Scientist: The binder covers a patch of helices and loops on a bacterial GYD domain-containing protein, where nonpolar side chains lie among charged and polar ones.

The target is: MSRYLILSPHTKEDCLKALDEVLAKGASVLNKFEWGCMAGDHTGYAIVDAENEVKARDIIPASLRAKARVVQLGKFTPEQIRSFHKAA

The starting minibinder, 70 residues long, is: SAADRRFMERVITLTRRLAKALKAARPGRLFQQALRHLEWIMKEQGLSEANAEKVRREQRRQEAEVRAAQ

How do they meet?

Colleague: Binder helix 1 runs along target L16, L19, D20 and L23, while helix 2 reaches N31 and the loops bearing K12, W35, C37, M38 and H42. All structures and outcomes here are computed rather than measured, with each replacement judged by its predicted interface.

Scientist: With that as the baseline, what does L18→M/A34→L/H37→M do?

Colleague: Predicted affinity increases, and this design becomes the baseline. In helix 2, L34 reaches target L30, where alanine had no steady contact, and M37 keeps histidine's contact with target W35 but not C37. In helix 1, M18 still meets target L23. Binder L38 loses its packing against target L19. The larger nonpolar side chain at 34 may help, but its effect isn't isolated.

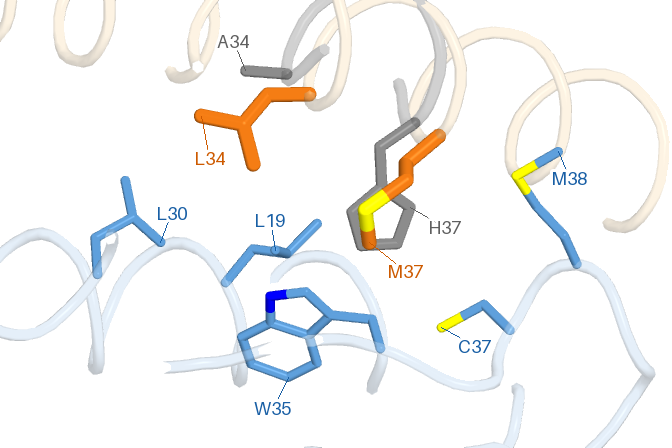
H37→M and A34→L near target L30, W35 and C37, with old side chains gray, new ones orange and target residues blue. Throughout, dashed lines are the polar contacts of just the one model drawn; the text follows the consensus of the predictions, so the two can differ.

Scientist: What about R10→V/R17→Q/I41→M?

Colleague: The modelled interaction gets much weaker. In the baseline, R10 rests on target L16, R17 forms a salt bridge with target D20, and I41 meets target C15. The variant can't be placed reliably, so losing that charge pair is only one possible cause.

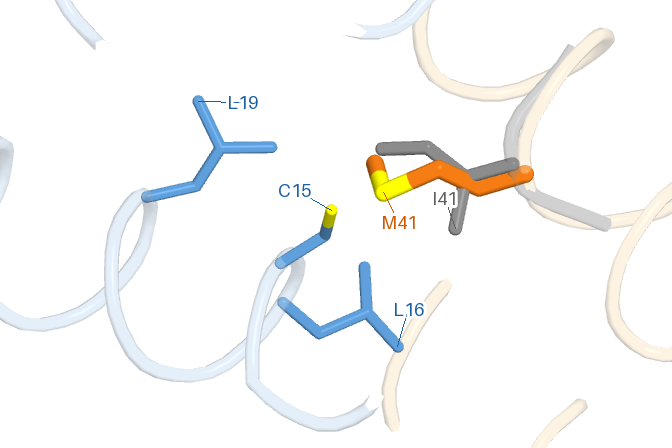
I41→M near target C15, L16 and L19.

Scientist: And M37→K alone?

Colleague: By the model, it is far less likely to bind, and no dependable pose emerges. Methionine lies against target W35, so lysine probably brings a charge into a nonpolar site where shedding water is costly.

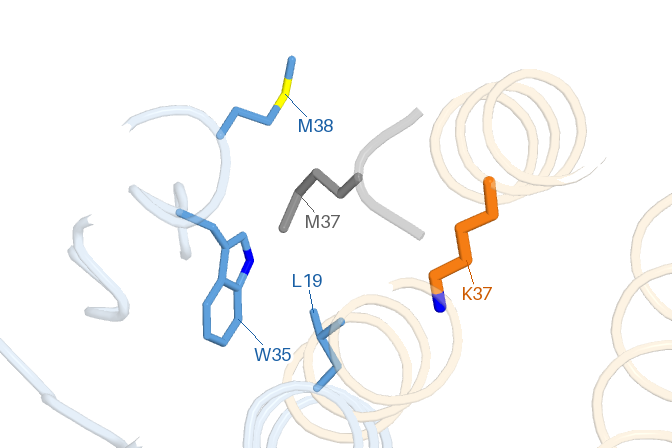
M37→K laid onto the baseline pose, near target L19, W35 and M38.

Scientist: How does F7→Y/L34→I/E44→Q fare?

Colleague: Predicted affinity decreases. Y7 and I34 retain the contacts with target L16 and L30, respectively. But Q44, in helix 2, loses glutamate's hydrogen bond to target H42 and only grazes K12, while binder Q45 loses its bond to the K12 backbone. Those losses may outweigh extra packing by binder M18 and L30.

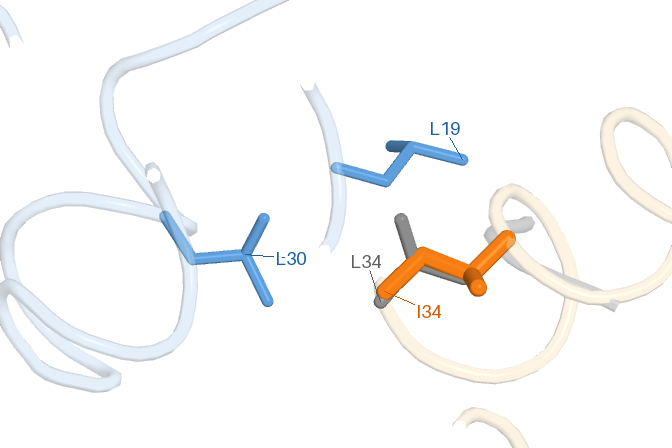
L34→I beside target L19 and L30.

Scientist: What happens with R10→E/R17→K?

Colleague: Predicted affinity is about the same, so the baseline stays. E10 only brushes target L16, where arginine packed, and binder L14 gains contact there. K17 preserves the salt bridge to target D20, suggesting that either positive side chain serves.

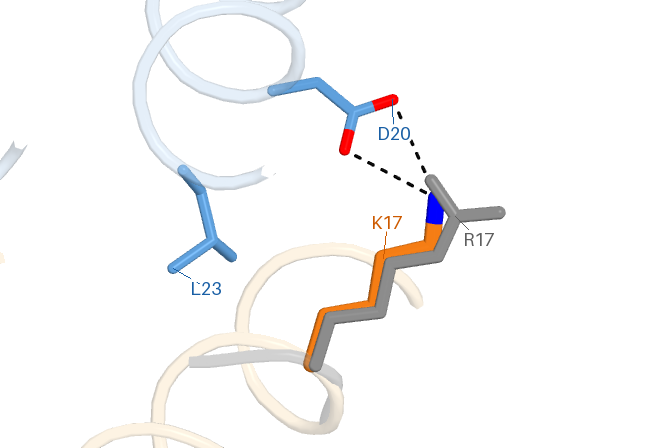
R17→K beside target D20 and L23.

Scientist: And L22→K/L30→F?

Colleague: The modelled interaction weakens sharply, leaving the pose uncertain. In the baseline, binder L22 lightly touches target A27, and binder L30 sits against target N31. Added charge or a bulky ring might fit poorly here, but the two effects can't be separated.

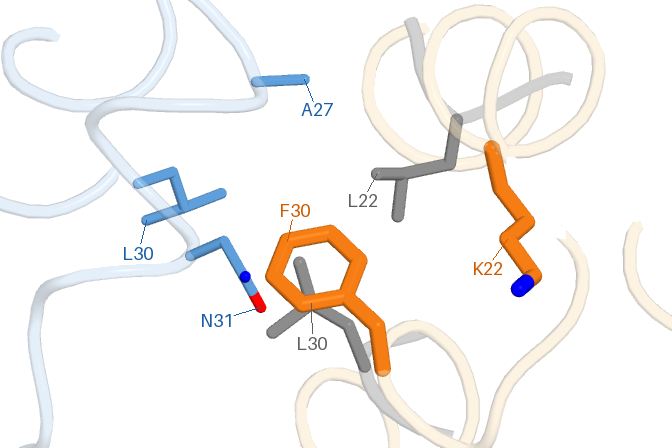
L30→F and L22→K near target A27, L30 and N31.

Scientist: What does Q33→R/W40→F do?

Colleague: The modelled interaction gets stronger, and both helix 2 replacements enter the baseline. R33 just reaches target N31, where glutamine had no steady contact. F40 keeps tryptophan's packing against target C37 and M38 but not H42, and binder M18 gains target L19. The smaller ring may fit better, though either replacement could be responsible.

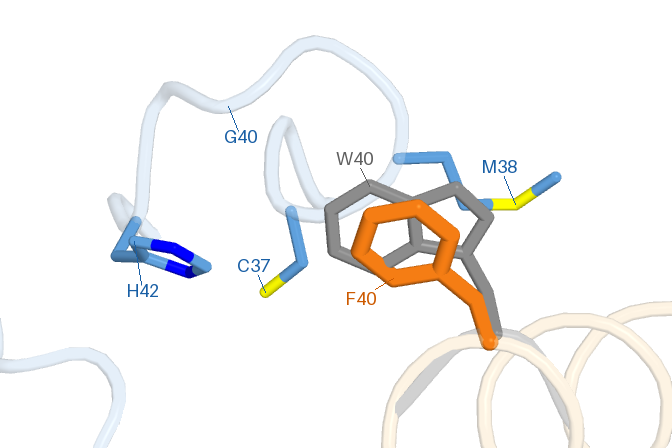
W40→F beside target C37, M38 and H42.

Scientist: How about R17→Y?

Colleague: Predicted affinity decreases steeply, and the model finds no convincing placement. Tyrosine lacks the positive charge that pairs with target D20. Since the lysine design holds level, charge probably matters here.

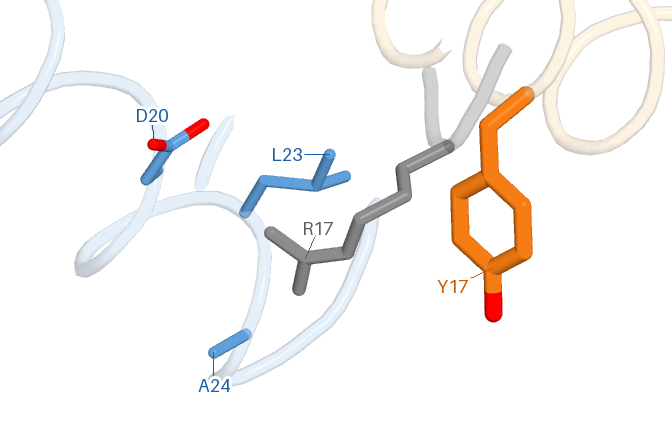
R17→Y near target D20, L23 and A24.

Scientist: And F40→Y?

Colleague: The modelled interaction is essentially unchanged, and F40 stays. Both rings lie against target C37 and M38, so the hydroxyl appears to add little.

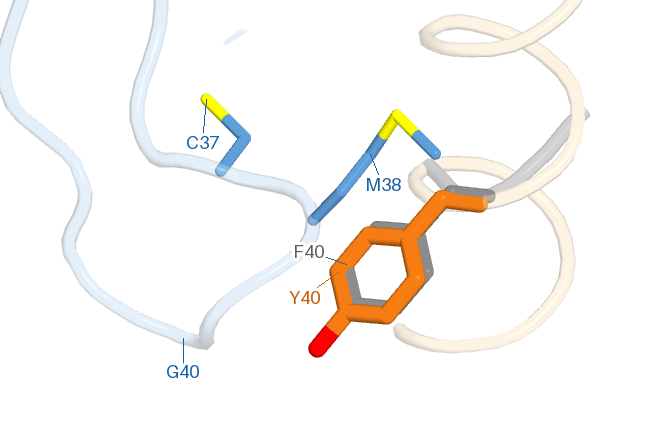
F40→Y beside target C37, M38 and G40.

Scientist: What comes of I41→E?

Colleague: Binding becomes far less likely, by the model, with no reliable pose. Isoleucine nestles against target C15 and L16, nonpolar neighbours that presumably can't compensate for burying a carboxylate.

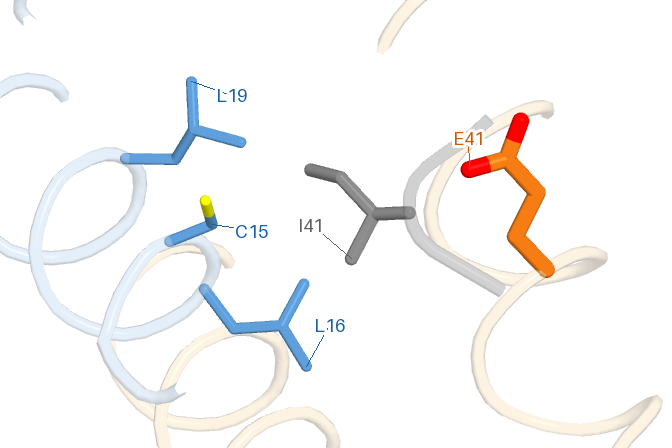
I41→E laid onto the baseline pose, near target C15, L16 and L19.

Scientist: What about L14→S, in helix 1?

Colleague: The modelled interaction gets weaker. Leucine packs against target L19 and D20, whereas serine touches L16 and hydrogen-bonds to D20. Binder F7 and V11 both lose target L16. The new bond, even with another from binder R33 to target N31, apparently doesn't repay the lost packing.

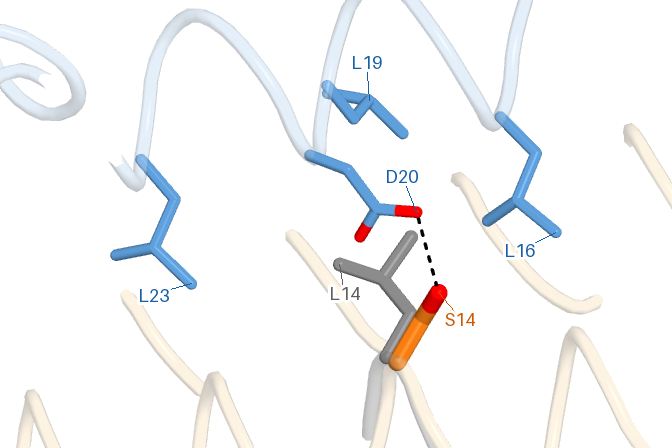
L14→S among target L16, L19, D20 and L23.

Scientist: And L34→F/L38→Q/F40→P?

Colleague: Predicted affinity falls a long way, and the binder's position is unresolved. In the baseline, L34 meets target L30, L38 skims target L16 and L19, and F40 covers target C37 and M38. Proline removes that ring and may distort helix 2, though bulk at 34 or polarity at 38 could also hurt.

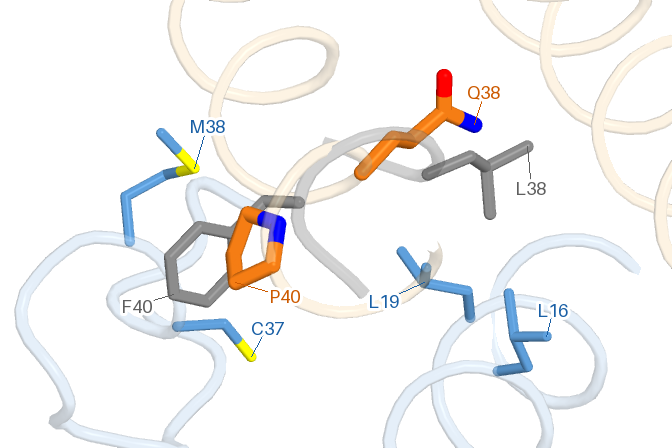
F40→P and L38→Q near target L16, L19, C37 and M38.

Scientist: What does the reversal M18→L do?

Colleague: By the model, binding is about equally likely, so M18 remains. Leucine keeps the contact with target L23 and drops L19. This suggests that the earlier three-replacement gain owes more to position 34, 37 or both.

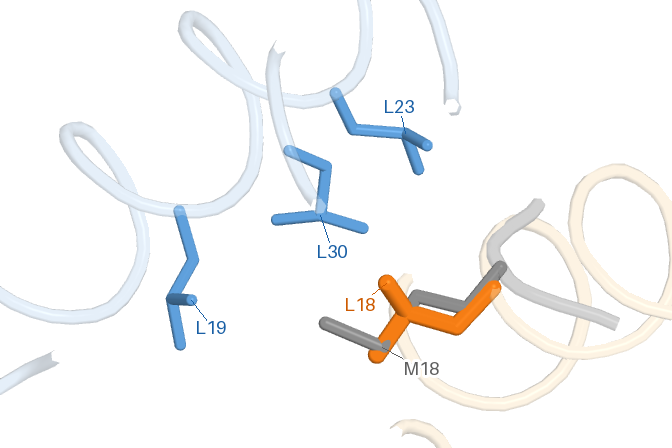
M18→L near target L19, L23 and L30.

Scientist: How does I41→L/Q45→L fare?

Colleague: Predicted affinity holds roughly steady, and neither replacement is kept. L41 retains target C15 but not L16, and L45 packs against target K12 instead of bonding to its backbone. Binder M18 loses target L19, and binder E44 its bond to target H42. Those hydrogen bonds seem dispensable here, perhaps because the new packing compensates.

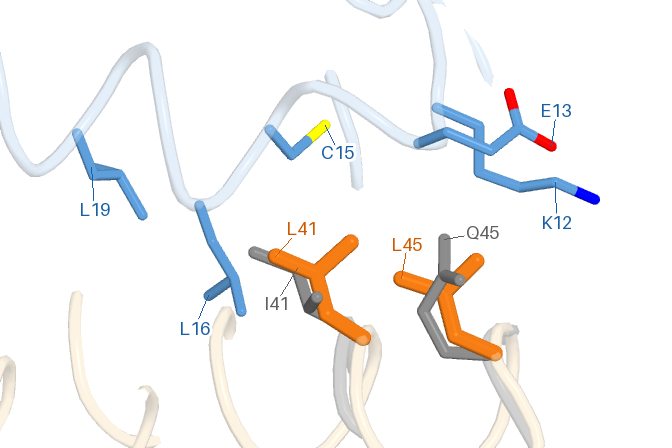
I41→L and Q45→L near target K12, C15 and L16.

Scientist: And Q59→M?

Colleague: Predicted affinity increases, and M59 joins the baseline. Neither side chain at this helix 3 position steadily touches the target. Binder M37 gains target M38, while binder M18 and I41 lose target L19 and L16, respectively. The contacts don't explain the gain.

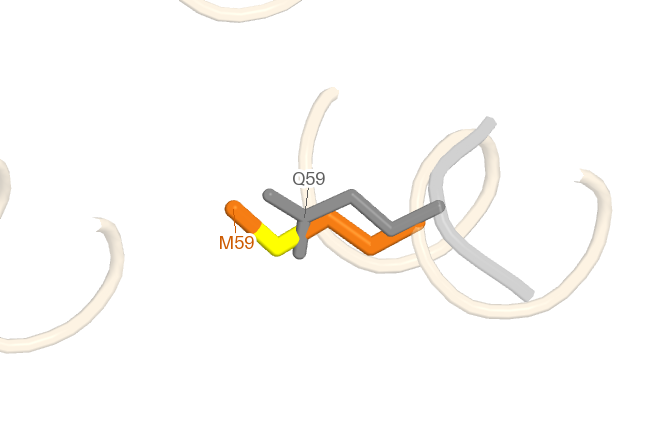
Q59→M, with no target residue close enough to draw.

Scientist: What about P27→E?

Colleague: This design is more likely to bind, by the model, and becomes the baseline. In the loop before helix 2, glutamate hydrogen-bonds to target N31, where proline had no steady contact. Binder L22 and L30 gain packing against target L30, and binder L14 against target L16. The bond, a more flexible loop or both may help.

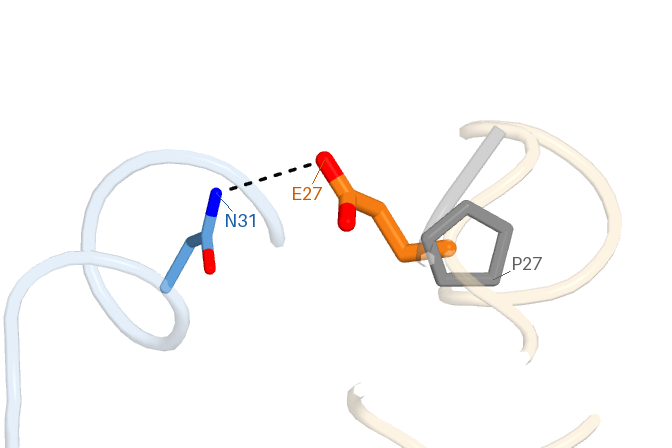
P27→E beside target N31.

Scientist: Which design is best overall?

Colleague: That one, carrying L18→M/P27→E/Q33→R/A34→L/H37→M/W40→F/Q59→M. Its interface is confidently predicted, and its modelled interaction is far stronger than the starting design's.

Its sequence is: SAADRRFMERVITLTRRMAKALKAAREGRLFQRLLRMLEFIMKEQGLSEANAEKVRREMRRQEAEVRAAQ

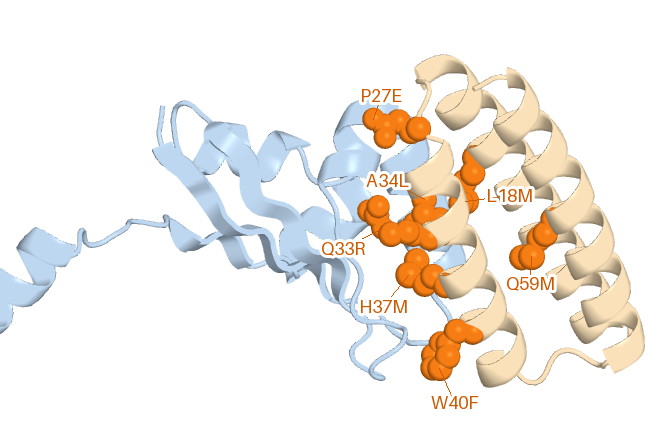
The whole final complex, with the target pale blue, the binder pale orange and side chains that differ from the start as orange spheres.

Scientist: So what does this target want from a binder?

Colleague: The predictions favor a nonpolar face across two helices. Binder F7, V11, L14, M18 and L22 cover target L16, L19, L23 and A27, with leucine also acceptable at 18. On helix 2, they favor leucine at 34 against target L30, methionine at 37 against W35, phenylalanine or tyrosine at 40 over C37 and M38, and isoleucine or leucine at 41 against C15.

Around that face, they favor a positive residue at 17 for target D20 and glutamate at 27 for target N31. Binder E44 and Q45 engage target H42 and K12, though their hydrogen bonds aren't always needed. Methionine at 59 is favored for unclear reasons.

They argue against lysine at 37, glutamate at 41, serine at 14 and losing the charge at 17. Lysine at 22, phenylalanine at 30 or 34, glutamine at 38 and proline at 40 are also suspect, but appear only in combinations.